Scientist: How does an antibody grip a helical surface that mixes greasy side chains with acidic groups and exposed backbone? The target is a putative Zn-dependent protease from Verrucomicrobiota.

Its sequence is: MSDTPAPTVEELYDEASGHVALGELPEAIALYRRCVALQPDHFDSWHALGMALLRHGEVKEAIGAGLMATTLQPNDLLAWTALSQMYVTNKQIAEAEDAKSKARILSLGGKVVK

The starting antibody Fv is: VH: EVQLVQSGAEVKKPGSSVKVSCKASGGDFRVSAISWVRQAPGQGLEWMGGIIPALYLTNYAQKFQGRVTITADESTSTAYMELSSLRSEDTAVYYCARRKFEGSSGFIDSWGQGTLVTVSS VL: NFMLTQPHSVSESPGKTVTISCTRSSGTIRSPSVYWYQQRPGSAPTTVIYRGDQRPSGVPDRFSGSIDSSSNSASLTISGLKTEDEADYYCQSRDGTDEPVVFGGGTKLTVL

Modelled complex:
Amino acid sequence: MSDTPAPTVEELYDEASGHVALGELPEAIALYRRCVALQPDHFDSWHALGMALLRHGEVKEAIGAGLMATTLQPNDLLAWTALSQMYVTNKQIAEAEDAKSKARILSLGGKVVK
Amino acid sequence: EVQLVQSGAEVKKPGSSVKVSCKASGGDFRVSAISWVRQAPGQGLEWMGGIIPALYLTNYAQKFQGRVTITADESTSTAYMELSSLRSEDTAVYYCARRKFEGSSGFIDSWGQGTLVTVSS
Amino acid sequence: NFMLTQPHSVSESPGKTVTISCTRSSGTIRSPSVYWYQQRPGSAPTTVIYRGDQRPSGVPDRFSGSIDSSSNSASLTISGLKTEDEADYYCQSRDGTDEPVVFGGGTKLTVL
Repeated sequence: MSDTPAPTVEELYDEASGHVALGELPEAIALYRRCVALQPDHFDSWHALGMALLRHGEVKEAIGAGLMATTLQPNDLLAWTALSQMYVTNKQIAEAEDAKSKARILSLGGKVVK
Repeated sequence: EVQLVQSGAEVKKPGSSVKVSCKASGGDFRVSAISWVRQAPGQGLEWMGGIIPALYLTNYAQKFQGRVTITADESTSTAYMELSSLRSEDTAVYYCARRKFEGSSGFIDSWGQGTLVTVSS
Repeated sequence: NFMLTQPHSVSESPGKTVTISCTRSSGTIRSPSVYWYQQRPGSAPTTVIYRGDQRPSGVPDRFSGSIDSSSNSASLTISGLKTEDEADYYCQSRDGTDEPVVFGGGTKLTVL
């Protein structure tokens, strides 16, 4: 345990992404959770965690991760698109429409936050 | 502006538990990280753990694993830290702190006023 | 896990510059994981530097942070010292370990 250097967030993220590529979602989710626990402002990990959770069927947790991603990078088109999909899956239509409208603003070259 | 208001000072006997509250006003509580940090008299800051309410994601310092429980109630925008099996060396000021995430800033922008917990027989 | 070592105290005159070091015992110190806090007597801490060298809004630009990879350390530099800068200063680092947040021991800054 203490004999080797602890992995960095980037190393954990890369390992988690490898698990996603192999369809090993529980393993990826566990590593992405470690990533955001160690660096809570790591956008890529929140976004990837949300997508992995959604694919794995954990839609309410996916929404939590999606909310973090859009808070961290409110002008990221894919983050809003993912959040809208999560809300649709959880039958939260009003929230899905709000997220979809933000994605549309961004797709047209606008900004959600200037 | 986020403000954090903590519960009042407590005097506890060894072996008992304490639960300190931290009520946030302002900001979006779900997408905050709330950390708990303590400071014994004349000593430095010591991280105990934290929570991100959006995923109910908790982490704890290894020293406190098994004795500390951090929870959150989104409906009241309140985080809690409970420390069990209290000893005299747990006498400290306990702080909550909020880490903001808007625009990937990722720093603590607000601290509670602190809660003095005194453990004495 | 790792330790962050700071000098116990530093002192300097008003108007001068002081540097407070923060040396990481194992693993590499990295700018995105380094934070600095100021704590005046009787008060809660406040953030003065985040992500190694960034200042929150409202923190004077005479506060700056840097990383020295060769000594595996971070530094907080305060120029144009004022008497109100007299406080305890703590560095903090986060990384991918079982102990995700570590504080340094703190440095008492005296402004003489």

Colleague: It has to cover the nonpolar parts without stranding polar groups. All structures and outcomes here are computed predictions, so real binding may differ. Numbering is sequential along each chain, with binder residues marked heavy or light.

Scientist: Heavy Glu102, in CDR-H3, rests against target Thr71. What is expected of heavy Glu102Asn relative to the start?

Colleague: Binding is likely much impaired. No reliable pose emerges, so I can only suggest that the lost length or negative charge matters.

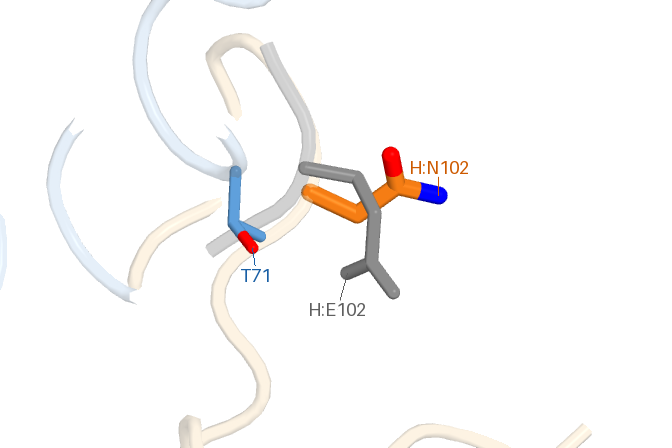
Heavy Glu102Asn beside target Thr71, with the old side chain gray, the new one orange and the target blue. Here and below, any dashes link polar atoms that lie close in one sampled model; a bond that most other predictions lack is treated as absent in the text.

Scientist: Heavy Gly103 makes a backbone-to-backbone hydrogen bond with target Thr71. Is binding gained or reduced with heavy Gly103Lys?

Colleague: Reduced, in the prediction. Lysine lies against target Pro74, and heavy Leu57 reaches target Arg33, but the Thr71 bond goes, as does the bond from heavy Ser104's side chain to target Leu72. Accommodating lysine probably shifts the loop.

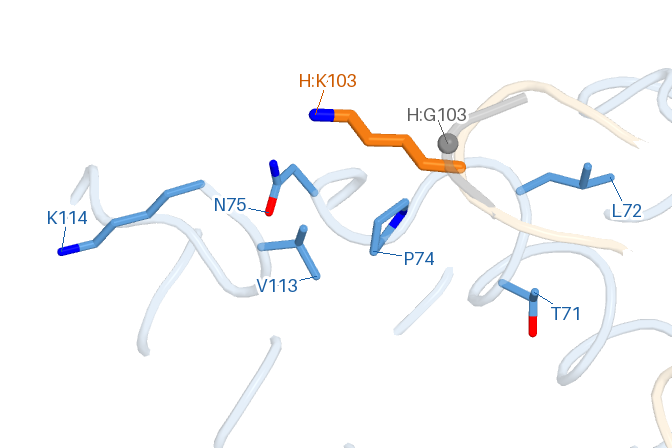
Heavy Gly103Lys with target Thr71, Leu72 and Pro74.

Scientist: Heavy Asn59 in CDR-H2 hydrogen-bonds to the backbone of target Ala37, while light Asp95 in CDR-L3 grazes target Leu38. Does heavy Asn59Leu + light Asp95Val bring stronger binding?

Colleague: No, predicted binding roughly matches the start, which stays the running best. Leucine sits against Ala37 and valine still only brushes Leu38. Nonpolar contact may compensate for the lost bond.

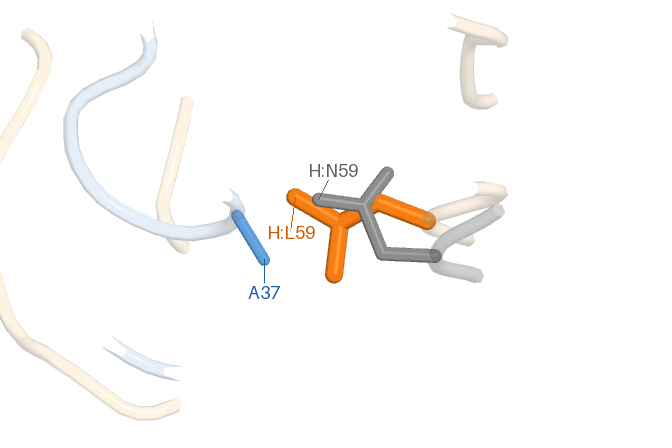
Heavy Asn59Leu beside target Ala37.

Scientist: Heavy Phe101 in CDR-H3 nestles against target Pro40, Asp41, Met68 and Leu72. True or false: heavy Phe101Gly + light Asp95Glu strengthens binding.

Colleague: False; modelled binding gets far weaker, with no dependable pose. Removing a ring that spans two stretches of the target is the likelier cause, though the edits aren't separated.

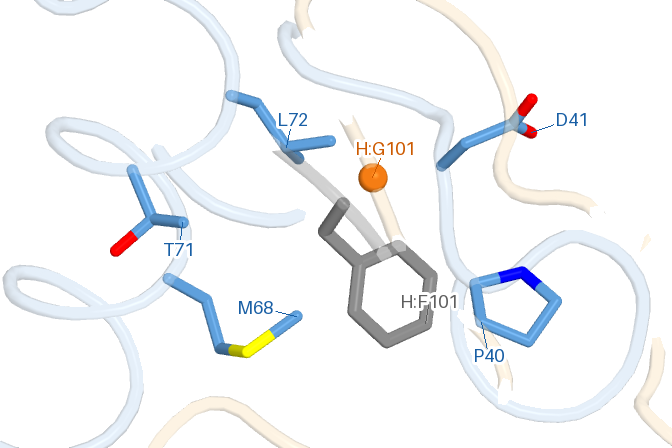
Heavy Phe101Gly laid onto the earlier pose, with target Pro40, Asp41, Met68 and Leu72.

Scientist: Heavy Val31 in CDR-H1 contacts target Leu67, Met68 and Thr71. Say the binder carries heavy Val31Thr. Gain, loss or no real change?

Colleague: A predicted gain, and this becomes the running best. Threonine keeps those contacts, and heavy Ala54 now meets Met68. Its branched shape resembles valine's, and its hydroxyl may suit a partly exposed spot, though no new hydrogen bond appears.

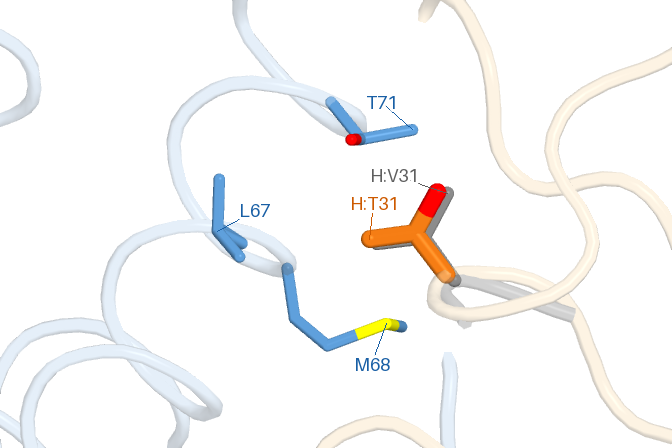
Heavy Val31Thr with target Leu67, Met68 and Thr71.

Scientist: Heavy Ser104 in CDR-H3 bonds to target Leu72's backbone through both its backbone and its hydroxyl. How should heavy Ser104Ala compare with the running best?

Colleague: Binding is expected to be impaired. Alanine loses both bonds and only skims Leu72, although heavy Ile52 gains contact with target Met68. A polar side chain here may help position the backbone.

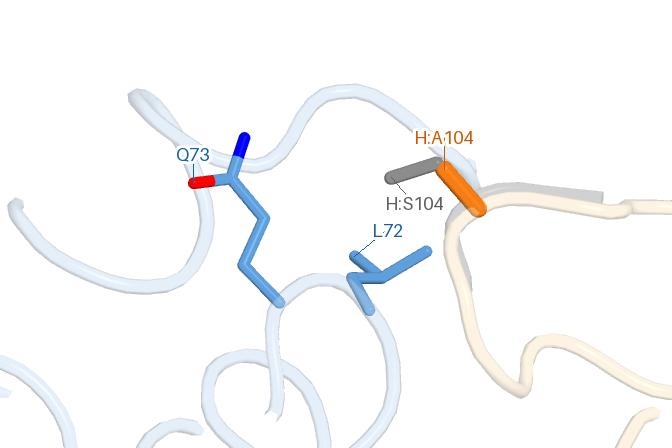
Heavy Ser104Ala beside target Leu72 and Gln73.

Scientist: Light Gly96 in CDR-L3 lightly brushes target Ala6, Arg34 and Leu38, and heavy Glu102 leans on target Thr71. Does binding rise or fall with heavy Glu102Ser + light Gly96Asn?

Colleague: It is predicted to fall. Asparagine bonds to target Pro7's backbone and contacts target Thr8 and Leu38. But serine hardly reaches Thr71, and heavy Gly103's backbone bond and heavy Ser104's side-chain bond disappear. The CDR-H3 losses seem to outweigh the light chain's gains.

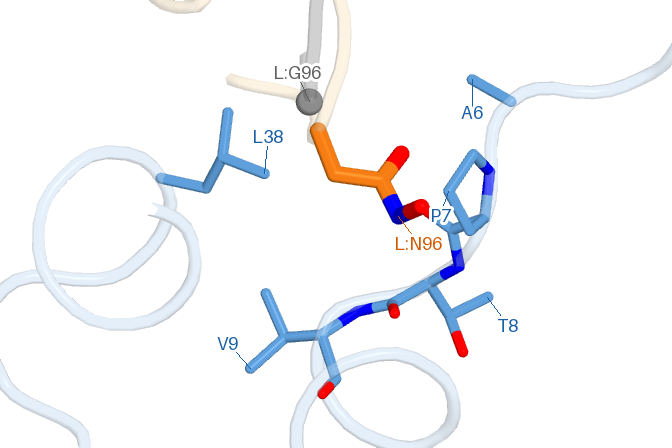
Light Gly96Asn with target Ala6, Pro7, Thr8 and Leu38.

Scientist: Light Asp95 has only glancing contact with target Ala6 and Leu38. Does light Asp95Met give stronger binding than the running best?

Colleague: No, computed binding is about the same, and the edit isn't kept. Methionine finds no lasting contact. This position probably contributes little, which fits the earlier valine design.

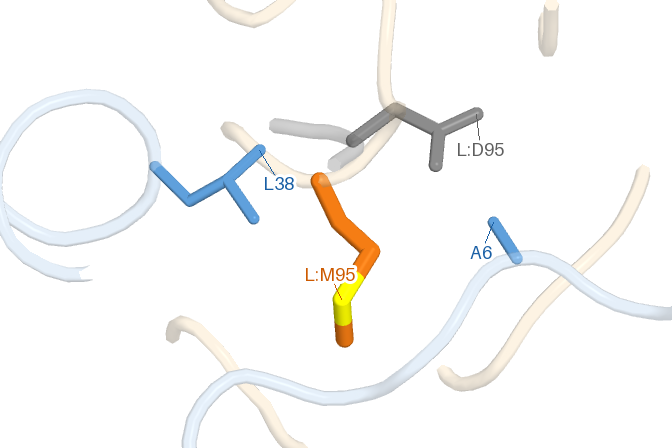
Light Asp95Met with target Ala6 and Leu38.

Scientist: True or false: heavy Glu102Gln, at the contact with target Thr71, strengthens binding.

Colleague: False; predicted binding weakens. Glutamine only grazes Thr71. It is nearly glutamate's size but neutral, which suggests that the charge matters, although no salt bridge to the target explains why.

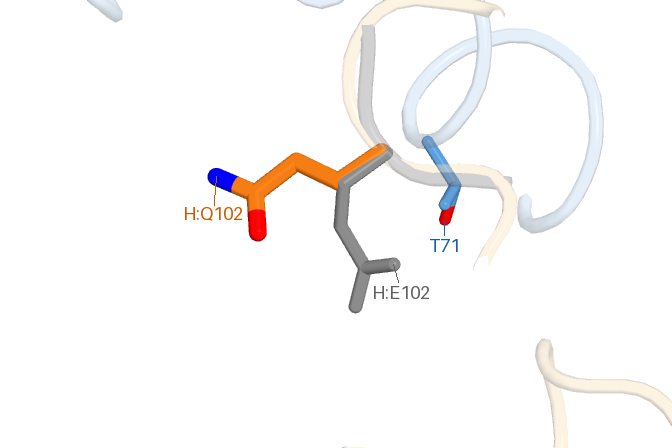
Heavy Glu102Gln beside target Thr71.

Scientist: Suppose both residues engaging target Thr71 from CDR-H3 change, in heavy Glu102Ser + heavy Gly103Asn. Gain, loss or no real change?

Colleague: A modelled loss. Serine merely brushes target Thr71 and Leu72, the backbone bond from heavy position 103 moves from Thr71 to Leu72, and heavy Ser104 gains a bond to target Gln73. The loop may have slipped along the target, but neither edit can be blamed alone.

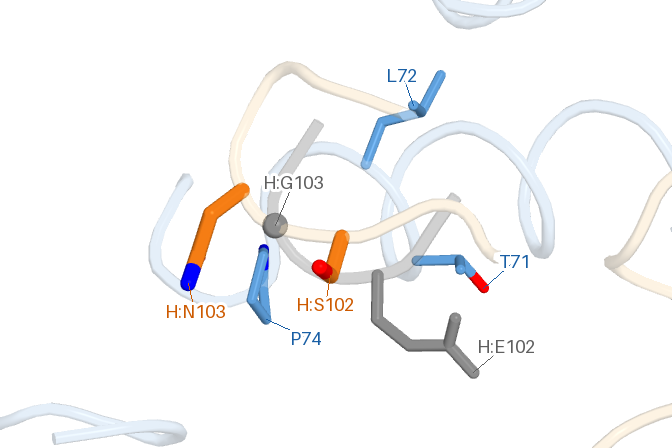
Heavy Glu102Ser + heavy Gly103Asn with target Thr71, Leu72 and Pro74.

Scientist: Heavy Lys100 in CDR-H3 has no persistent contact with the target. What is the expected outcome of heavy Lys100Ala?

Colleague: Predicted binding improves, so it joins heavy Val31Thr in the running best. Alanine makes no stable contact either, so contacts don't explain this. Removing a long, charged side chain might favor the loop's bound shape.

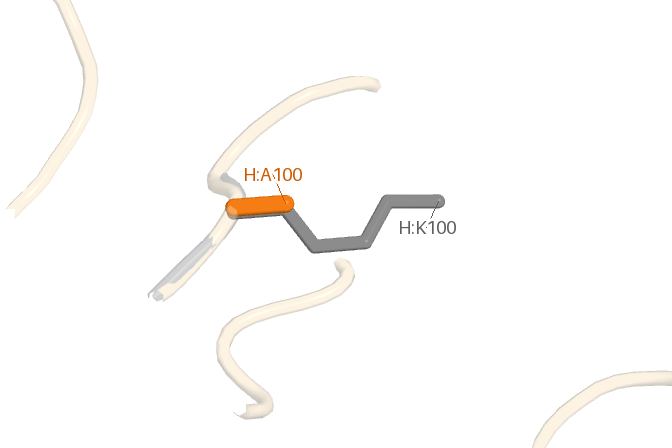
Heavy Lys100Ala, with no target residue close enough to draw.

Scientist: On that background, is binding gained or reduced when heavy Glu102Ser alone replaces the glutamate against target Thr71?

Colleague: Reduced, by prediction. Serine scarcely meets Thr71, and heavy Gly103 and Ser104 lose their bonds to target Thr71 and Leu72. Heavy Ile52 and Leu57 gain contacts with target Met68 and Trp46 respectively, apparently without compensating. Glutamate may help hold its neighbors in place.

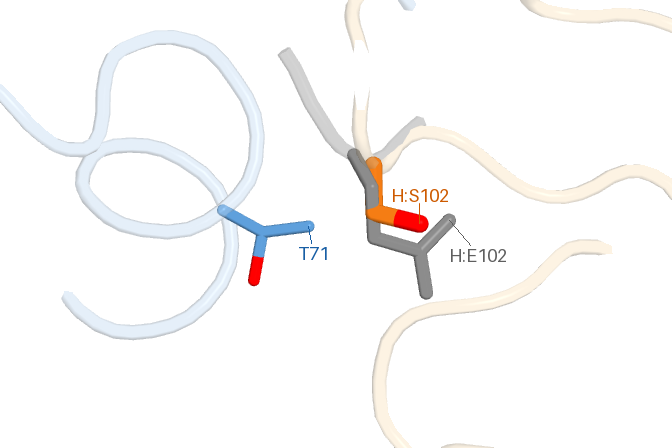
Heavy Glu102Ser beside target Thr71.

Scientist: Heavy Leu55 in CDR-H2 presses against target Trp46 and Glu61. Does heavy Leu55Asp make binding stronger?

Colleague: No, computed binding weakens greatly, and no trustworthy pose remains. Aspartate would remove nonpolar cover from Trp46 and put a negative charge near Glu61.

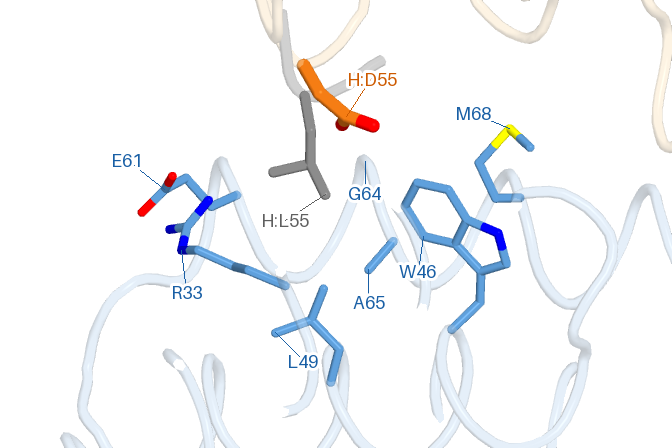
Heavy Leu55Asp laid onto the earlier pose, with target Trp46, Leu49, Glu61 and Ala65.

Scientist: True or false: heavy Leu55Lys, with the opposite charge beside those same residues, strengthens binding.

Colleague: False; predicted binding is again far weaker, with no convincing pose. Since both charges fare badly, repulsion by target Glu61 can't be the whole explanation. The cost of burying a charge in a nonpolar patch would fit both.

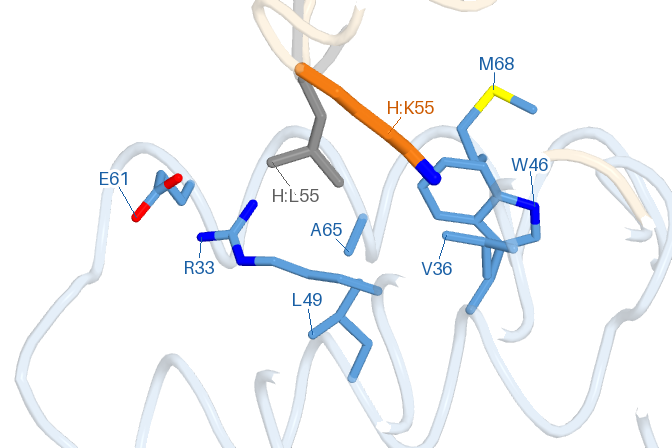
Heavy Leu55Lys laid onto the earlier pose, with target Trp46, Leu49, Glu61 and Met68.

Scientist: Heavy Gly103 and Ser104 bond to the backbones of target Thr71 and Leu72. Say we have heavy Gly103Asn + heavy Ser104Asn. Gain, loss or no real change?

Colleague: A predicted gain, making this the running best. Both backbone-to-backbone bonds persist, though serine's side-chain bond is gone. Asparagine readily adopts turn conformations, so the pair may steady the loop, but the contacts don't show why it helps or which edit is responsible.

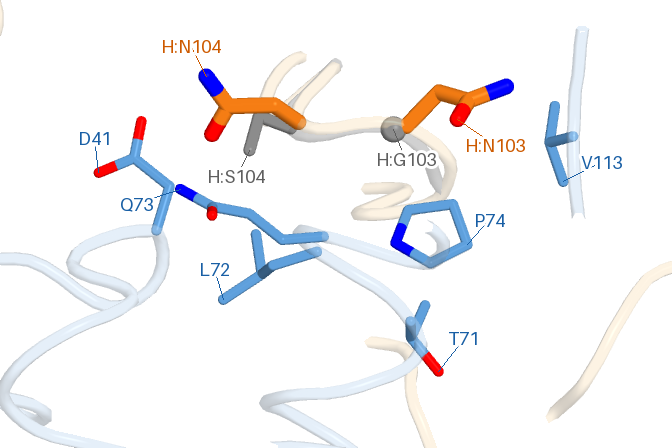
Heavy Gly103Asn + heavy Ser104Asn with target Thr71, Leu72, Gln73 and Pro74.

Scientist: Which design is best overall?

Colleague: Heavy Val31Thr + heavy Lys100Ala + heavy Gly103Asn + heavy Ser104Asn. It is predicted to bind far better than the start, with a confidently modelled interface.

Its sequence is: VH: EVQLVQSGAEVKKPGSSVKVSCKASGGDFRTSAISWVRQAPGQGLEWMGGIIPALYLTNYAQKFQGRVTITADESTSTAYMELSSLRSEDTAVYYCARRAFENNSGFIDSWGQGTLVTVSS VL: NFMLTQPHSVSESPGKTVTISCTRSSGTIRSPSVYWYQQRPGSAPTTVIYRGDQRPSGVPDRFSGSIDSSSNSASLTISGLKTEDEADYYCQSRDGTDEPVVFGGGTKLTVL

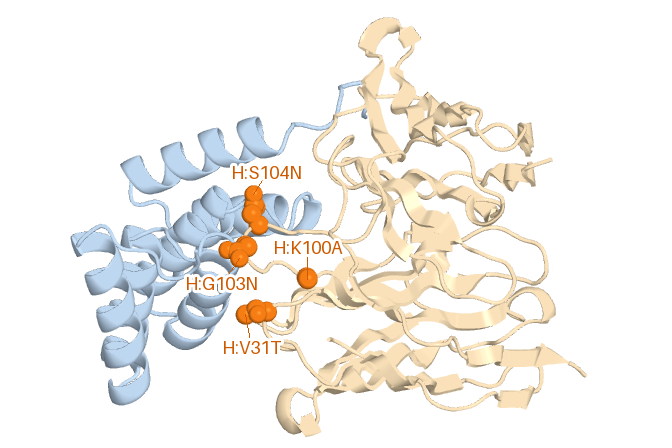
The final complex, with the target pale blue, the binder pale orange and side chains that differ from the start as orange spheres.

Scientist: So what does this target want from a binder?

Colleague: The predictions favor a nonpolar center: leucine at heavy 55 against target Trp46, and probably an aromatic ring at heavy 101 across target Pro40, Met68 and Leu72. Threonine suits heavy 31, beside target Leu67 and Met68, while light Arg51 supplies a salt bridge to target Asp41.

They also favor a CDR-H3 that pairs its backbone with target Thr71 and Leu72, with alanine at heavy 100, glutamate at heavy 102 and asparagines together at heavy 103 and 104. Light 95, and perhaps heavy 59, look tolerant. The predictions argue against a charge at heavy 55, neutral polar replacements at heavy 102, lysine at heavy 103 and alanine at heavy 104, and against gaining contacts elsewhere at the cost of that backbone pairing.